Engineer: The target is a bacterial DUF6883 domain-containing protein, possibly just one domain of it, and the binder is an antibody Fv.

Target sequence: MKLPKDAVISQDKLLRYLLLPREENDKARFLALAGYTLANWEVLEYDLRQLIAKREVSGVEASPFGTKYEVRGSLTGPNGKVLHVVTVWIKLEATGETRFVTLFPDREVAR

Starting binder: VH: QITLKESGPTLVKPTQTLTLTCTFSGFSLAAPYVGASWIRQPPGKALEWLASIASRGQKFYNPSLKSRLTVTKDTSKNQVVLTMTNMDPVDTATYYCARVGLIGFDYWGQGTLVTVSS VL: DIQMTQSPSSLSTSVGDRVTITCRASQDILDFLAWYQQKPGKAPKLLIYDVDELQSGVASRFSGSGSGTDFTFTISSLQPEDVATYFCQQEVGSTITFGQGTKLEIK

Predicted structure:
Amino acid sequence: MKLPKDAVISQDKLLRYLLLPREENDKARFLALAGYTLANWEVLEYDLRQLIAKREVSGVEASPFGTKYEVRGSLTGPNGKVLHVVTVWIKLEATGETRFVTLFPDREVAR
Amino acid sequence: QITLKESGPTLVKPTQTLTLTCTFSGFSLAAPYVGASWIRQPPGKALEWLASIASRGQKFYNPSLKSRLTVTKDTSKNQVVLTMTNMDPVDTATYYCARVGLIGFDYWGQGTLVTVSS
Amino acid sequence: DIQMTQSPSSLSTSVGDRVTITCRASQDILDFLAWYQQKPGKAPKLLIYDVDELQSGVASRFSGSGSGTDFTFTISSLQPEDVATYFCQQEVGSTITFGQGTKLEIK
Repeated sequence: MKLPKDAVISQDKLLRYLLLPREENDKARFLALAGYTLANWEVLEYDLRQLIAKREVSGVEASPFGTKYEVRGSLTGPNGKVLHVVTVWIKLEATGETRFVTLFPDREVAR
Repeated sequence: QITLKESGPTLVKPTQTLTLTCTFSGFSLAAPYVGASWIRQPPGKALEWLASIASRGQKFYNPSLKSRLTVTKDTSKNQVVLTMTNMDPVDTATYYCARVGLIGFDYWGQGTLVTVSS
Repeated sequence: DIQMTQSPSSLSTSVGDRVTITCRASQDILDFLAWYQQKPGKAPKLLIYDVDELQSGVASRFSGSGSGTDFTFTISSLQPEDVATYFCQQEVGSTITFGQGTKLEIK
């Protein structure tokens, strides 16, 4: 099973959450290892869409606000480095729309 | 105008079963993508989620209360029903029904106070 | 078992002041978080969903931020009508929990 190609990735998630540097739980520092920055934020959006186009859903969990999906895979960033990620998406109970929620390093990948 | 209204007993004796009904107005529970939830609030305390029912009928329960709770939906009456068994004085609270929004509850009933007392 | 710790438990400040309220989760909640306002004798009102998304009809002075375990709710310029108790709410797995609330008053 794969997520729909038109899944929503909000610009605020990219600019204010994923790529904005923070003191704690700093996803921007992790993504910067592969060269993702605020200046090239469209590359991250494109690469997340490519990830869900190529990879099948690796986990499913129903919840009151919707069905949560995990999609595991690799992001090859602008500098050529590869990050192994778990991306989390939700198909919302209220609208049926699928949207990006978050990502984090895939700790189950050996190297 | 979307409204939700809780109805049921306001006084229940310990060990009895509570049955509460939430009636939707201005919106159909038969419509796609309509989920509902029950949340309670003891006087002066935090909100506690109890149960949810999705548009396709899937049910979710607070794990600490799961053995005591049943949620059902009657789309012909536009109602969602909560049943809670073996009531105890600690279950005294205002009981709300709410509509499942995006990542949050976007419409709430006014609530109904249920007192559990001998 | 996932706990939400909200701080401060109460706050008294002046009209026009910036208000900041925090919620901390006992473990990573994957950013399934919302903020509510509740006035005495009333049901909660959703203000912010999905950490930082403003609910329709909610004033732009309200905002949210954060990720993982630490989340912040901000009122940029306190108005008299903002006197209320504020809660965070999370969803992890299929379980929903609420913070204990912050009572906001105007001095």

Where is the site?

Analyst: It spans target residues Ala62 to Lys68, including a loop bearing Pro64 and Phe65, a stretch from Val88 to Phe104, and a helical patch around Lys13 and Tyr17. The structures, and every verdict on binding, are computed rather than measured. Binder residues are marked HC for heavy chain or LC for light chain, numbered sequentially along each; unmarked residues are the target's.

Engineer: Is LC Glu91→Tyr expected to enhance or reduce affinity?

Analyst: It is expected to reduce it. In CDR-L3, the glutamate lies against Phe65, hydrogen-bonds to its backbone and to Ser63, and forms a salt bridge with Lys68. The tyrosine variant has no reliable pose; its ring may be too bulky here.

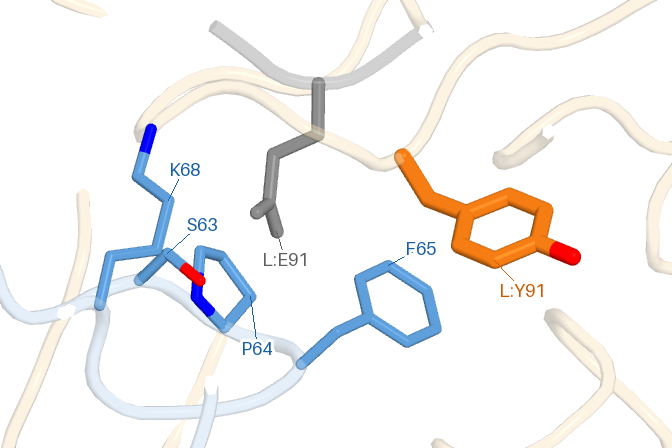
LC Glu91→Tyr, with the old side chain gray, the new one orange, and target Ser63, Pro64, Phe65 and Lys68 blue. Each close-up shows one of several predicted models, with close polar atoms joined by dashes; some don't hold up in repeat predictions, and the text doesn't count them.

Engineer: Should I expect HC Phe60→Tyr to leave binding intact, or change it?

Analyst: Expect a change for the worse. This CDR-H2 ring rests on Ala62, Ser63 and Pro64. The variant cannot be placed confidently, but an added hydroxyl may fit poorly there.

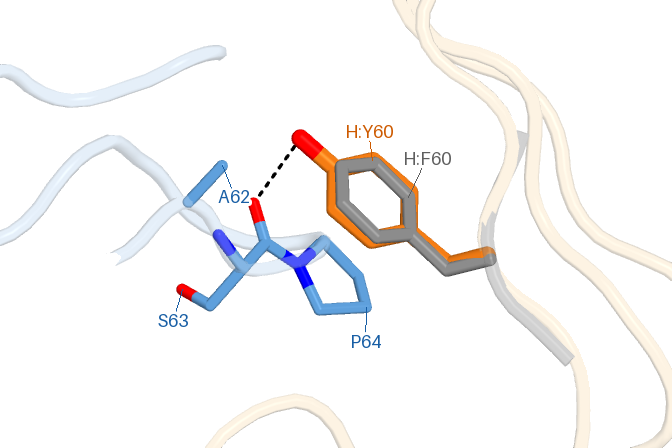
HC Phe60→Tyr beside target Ala62, Ser63 and Pro64.

Engineer: Is the binder worse after LC Glu91→Ser than the running best?

Analyst: No, it is predicted to bind better, and becomes the running best. Serine still touches Phe65 but gives up glutamate's polar bonds. LC Val92 gains a backbone hydrogen bond to Lys68, and LC Asp31 trades its hydrogen bond to Tyr17 for a salt bridge with Lys13. HC Trp49 loses Pro64, and LC Leu30 loses Phe104. A small side chain may let the light chain settle more favorably.

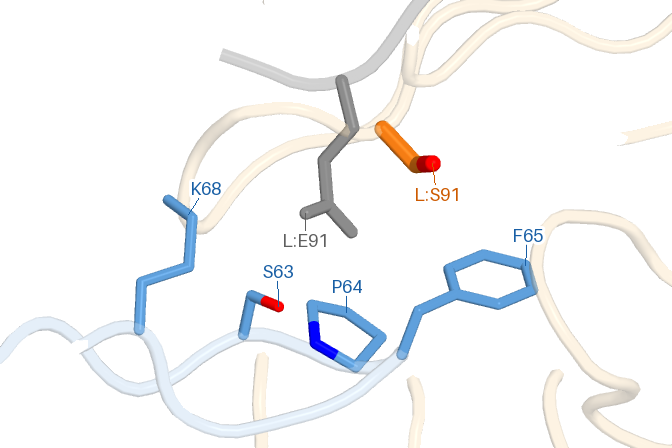
LC Glu91→Ser beside target Ser63, Pro64, Phe65 and Lys68.

Engineer: Is the version with HC Tyr33→Phe and HC Leu102→Tyr better than the running best?

Analyst: No, it is modelled as a poorer binder. In CDR-H1, phenylalanine retains the contacts with Ala94, Thr95 and Gly96. In CDR-H3, where leucine only grazes the target, tyrosine meets Leu92, Thr95 and Arg99, hydrogen-bonding to the last. These added contacts do not explain the decline.

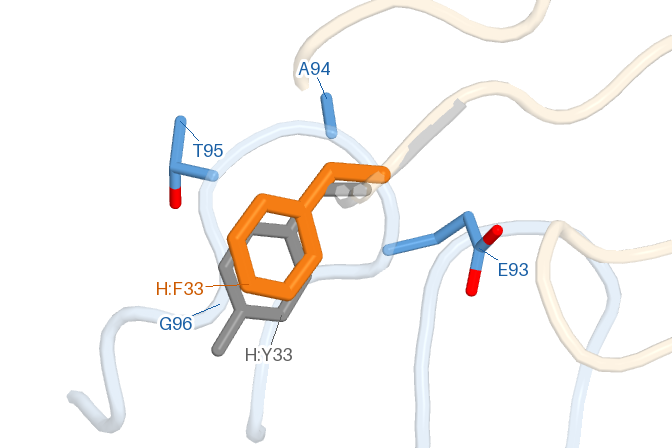
HC Tyr33→Phe beside target Glu93 through Gly96.

Engineer: Tell me whether HC Val100→Thr gains or loses affinity.

Analyst: It loses predicted affinity. This CDR-H3 valine sits against Phe65 and Glu93, while threonine keeps only Phe65. Their shapes are similar, which suggests the position prefers a nonpolar group.

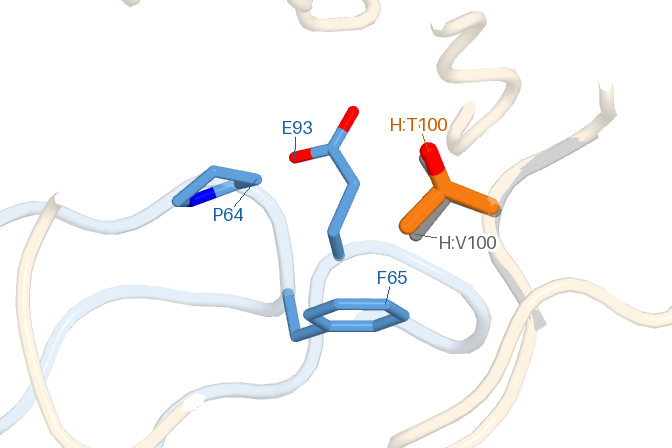
HC Val100→Thr beside target Pro64, Phe65 and Glu93.

Engineer: Is HC Gly104→Trp expected to raise or lower affinity?

Analyst: It is expected to lower it greatly. This CDR-H3 glycine just brushes Phe65, and the variant yields no trustworthy pose. There is probably no room for an indole ring.

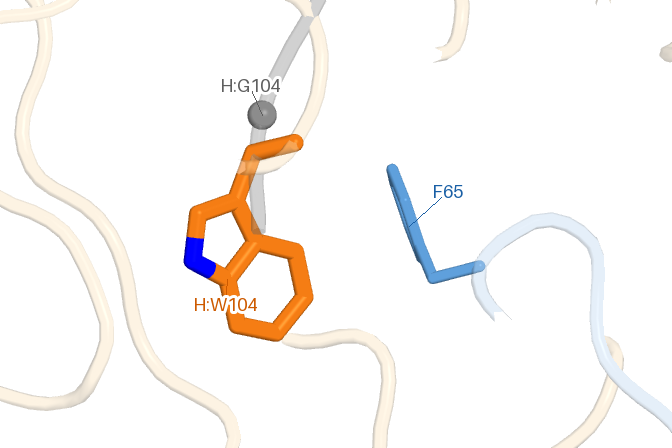
HC Gly104→Trp beside target Phe65.

Engineer: Should HC Phe60→Arg preserve binding or change it?

Analyst: It changes predicted binding, much for the worse. A flexible, charged side chain presumably cannot replace the flat ring covering Ala62, Ser63 and Pro64, though the variant's placement is uncertain.

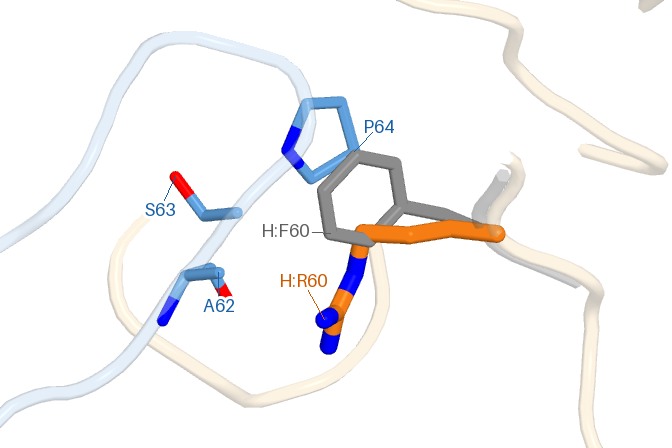
HC Phe60→Arg, laid onto the earlier design's pose, beside target Ala62, Ser63 and Pro64.

Engineer: Does HC Leu102→Asp make a worse binder than the running best?

Analyst: No, computed binding is about the same, so leucine stays. Aspartate turns glancing contacts into packing against Leu92 and a salt bridge with Arg99, and the light chain adds contacts with Tyr17 and Lys68. The cost of stripping water from the charges may cancel those gains.

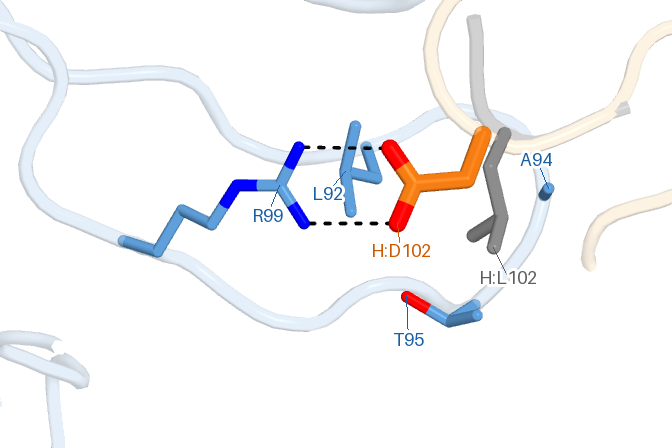
HC Leu102→Asp beside target Leu92, Ala94, Thr95 and Arg99.

Engineer: Is the HC Gly101→Val version a better binder than the running best?

Analyst: No, it is predicted to be far poorer. This CDR-H3 glycine skims Phe65 and Ala94, and valine leaves the pose unresolved. The loop may need glycine's small size or backbone freedom.

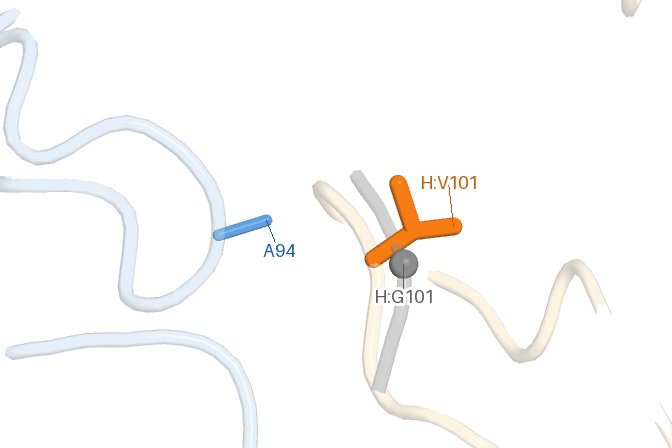
HC Gly101→Val beside target Ala94.

Engineer: Tell me whether HC Tyr33→Phe with HC Ala36→Val gains or loses affinity.

Analyst: It loses heavily in the predictions. The ring exchanges Ala94 for Lys91, and although HC Trp49 regains Pro64, both HC Ser55 and HC Val100 lose hold of Glu93. Neither residue at HC position 36 steadily touches the target, so valine might act by reshaping CDR-H1, but its effect is not isolated.

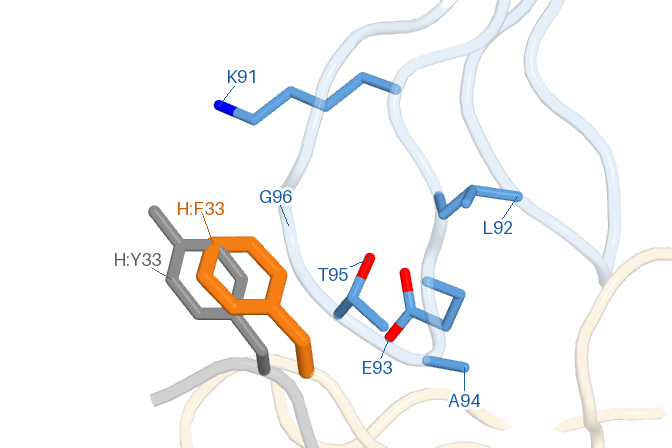
HC Tyr33→Phe beside target Lys91 through Gly96.

Engineer: Are HC Ile103→Leu and HC Phe105→Trp together expected to enhance or reduce affinity?

Analyst: They are expected to do neither, and the running best stands. In CDR-H3, leucine settles against Leu92, which isoleucine only grazes, and tryptophan meets Phe65 as phenylalanine does. Extra contacts elsewhere with Pro64, Tyr17 and Lys68 bring no evident benefit.

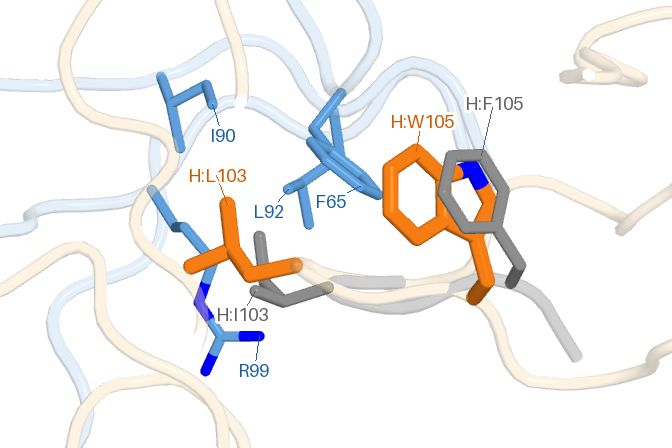
HC Ile103→Leu and HC Phe105→Trp beside target Phe65, Ile90, Leu92 and Arg99.

Engineer: Should I expect HC Gly35→Tyr with HC Phe60→Trp to leave binding intact, or change it?

Analyst: Expect it to worsen sharply. The CDR-H1 glycine scarcely reaches Glu93, while the phenylalanine already covers Ala62 to Pro64. No dependable pose emerges, and either enlargement could cause crowding.

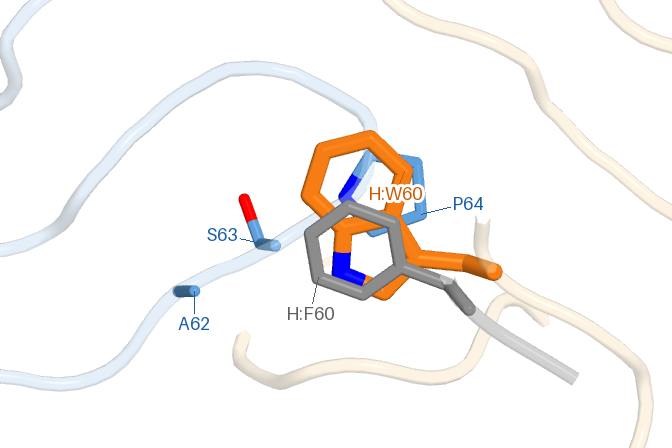
HC Phe60→Trp beside target Ala62, Ser63 and Pro64.

Engineer: Is the binder worse than the running best after LC Asp28→Lys and LC Leu30→Ile?

Analyst: Yes, it is predicted to bind far worse. In CDR-L1, position 28 has no steady contact either way. Isoleucine keeps leucine's contact with Thr102 and adds Val88 and Phe104, but LC Val92 loses its backbone hydrogen bond to Lys68. That hardly explains so large a drop, and neither replacement can be singled out.

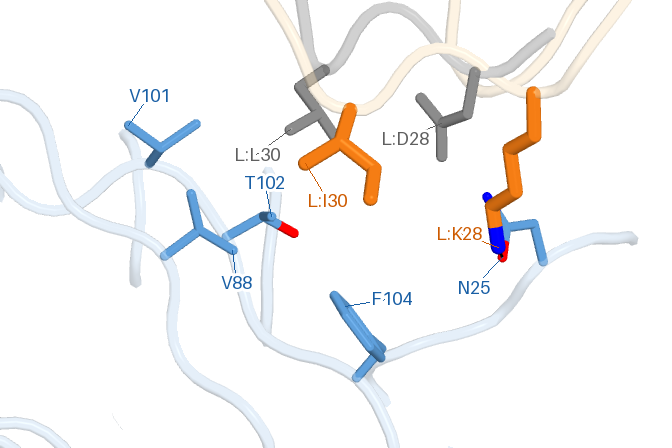
LC Leu30→Ile and LC Asp28→Lys beside target Asn25, Val88, Thr102 and Phe104.

Engineer: Does the LC Ile96→Phe version bind better than the running best?

Analyst: No, it is modelled as much poorer. This CDR-L3 isoleucine nestles against Pro64 and Phe65. A rigid ring may overfill that space, though there is no reliable pose to show it.

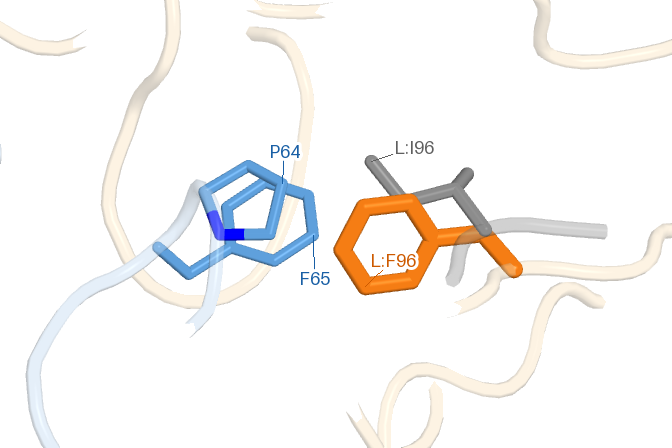
LC Ile96→Phe beside target Pro64 and Phe65.

Engineer: Tell me whether LC Asp28→Thr gains or loses affinity.

Analyst: Neither; predicted affinity is about unchanged, and aspartate stays. Neither side chain holds a contact with the target, and the negative charge seems dispensable.

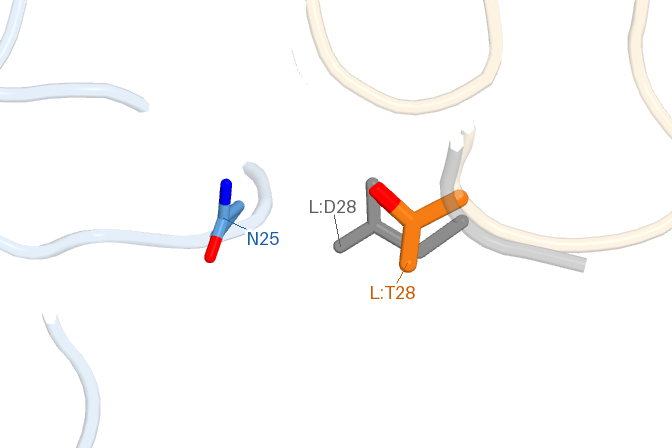
LC Asp28→Thr with target Asn25.

Engineer: Is LC Asp52→Phe expected to enhance or reduce affinity?

Analyst: It is expected to enhance it, and joins LC Ser91 in the running best. In CDR-L2, aspartate merely brushes Arg16, whereas phenylalanine lies across Asp12, Lys13 and Tyr17. CDR-L1 adds contacts with Tyr17, Val88 and Phe104, though LC Asp50 loses its salt bridge with Arg99. Covering the helical patch probably helps, as may removing an acid near Asp12.

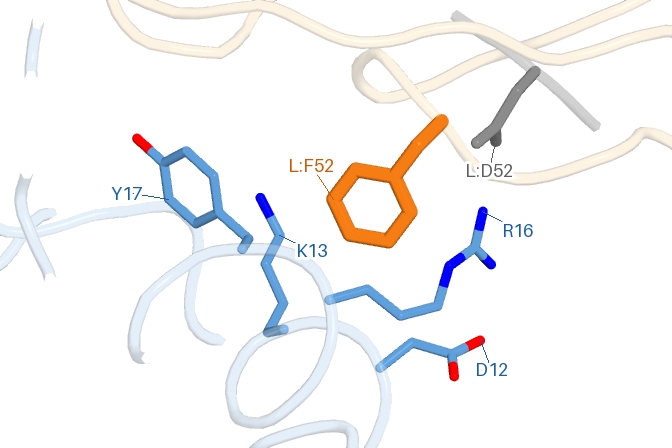
LC Asp52→Phe beside target Asp12, Lys13, Arg16 and Tyr17.

Engineer: Should HC Ile103→Leu with LC Asp31→Ser leave binding intact, or change it?

Analyst: It changes predicted binding for the better, and both are kept. Leucine presses against Phe65 and Leu92, which isoleucine only skims. Serine replaces the Lys13 salt bridge with a hydrogen bond and still rests on Tyr17, without hydrogen-bonding to it. LC Phe52 gains a backbone hydrogen bond to Arg16. The fit may be closer, but no trial tests either replacement alone.

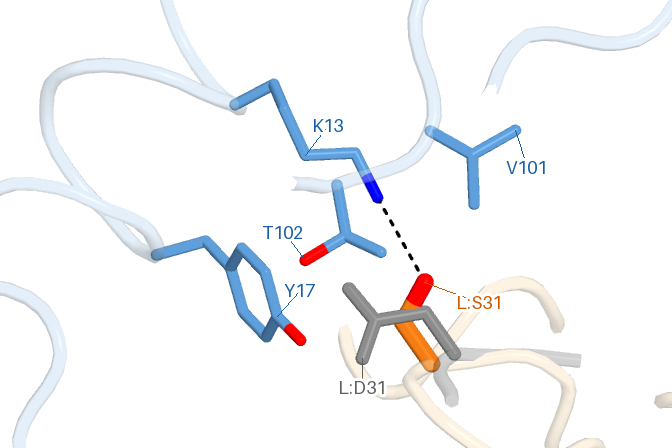
LC Asp31→Ser beside target Lys13, Tyr17, Val101 and Thr102.

Engineer: Which design ranks highest overall?

Analyst: The one carrying HC Ile103→Leu, LC Asp31→Ser, LC Asp52→Phe and LC Glu91→Ser. It is predicted to bind far better than the start, with a confidently modelled interface.

Its sequence: VH: QITLKESGPTLVKPTQTLTLTCTFSGFSLAAPYVGASWIRQPPGKALEWLASIASRGQKFYNPSLKSRLTVTKDTSKNQVVLTMTNMDPVDTATYYCARVGLLGFDYWGQGTLVTVSS VL: DIQMTQSPSSLSTSVGDRVTITCRASQDILSFLAWYQQKPGKAPKLLIYDVFELQSGVASRFSGSGSGTDFTFTISSLQPEDVATYFCQQSVGSTITFGQGTKLEIK

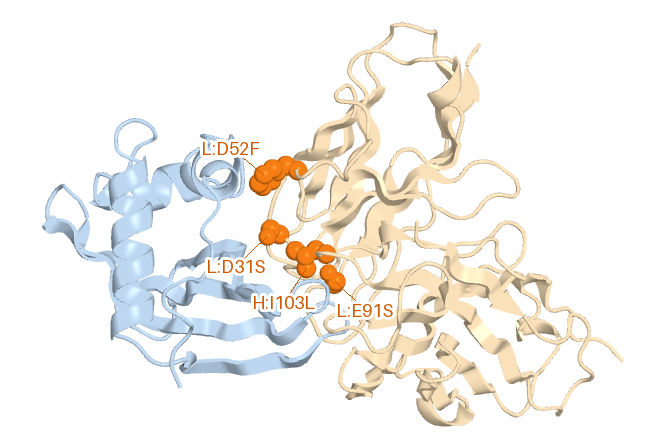
The final complex, with the target pale blue, the binder pale orange, and side chains that differ from the start as orange spheres.

Engineer: What does this target want from a binder?

Analyst: The predictions favor a snug nonpolar surround for Pro64 and Phe65, built from HC Phe60, HC Val100, HC Leu103, an aromatic at HC position 105, and LC Ile96. Beside it they favor small LC Ser91, with the CDR-L3 backbone hydrogen-bonding to Lys68. On the helical patch they favor aromatic LC Phe52, with LC Ser31 and LC Asp50 as polar partners for Lys13. HC Tyr33 and HC Ser55 hold Glu93 to Gly96, while LC Leu30 and LC Phe32 cover the strands around Val88.

They disfavor bulk in place of HC Gly101 or HC Gly104, rings at LC positions 91 and 96, and more polar side chains at HC positions 60 and 100. An extra salt bridge is no guarantee of better predicted binding; fit appears to matter more.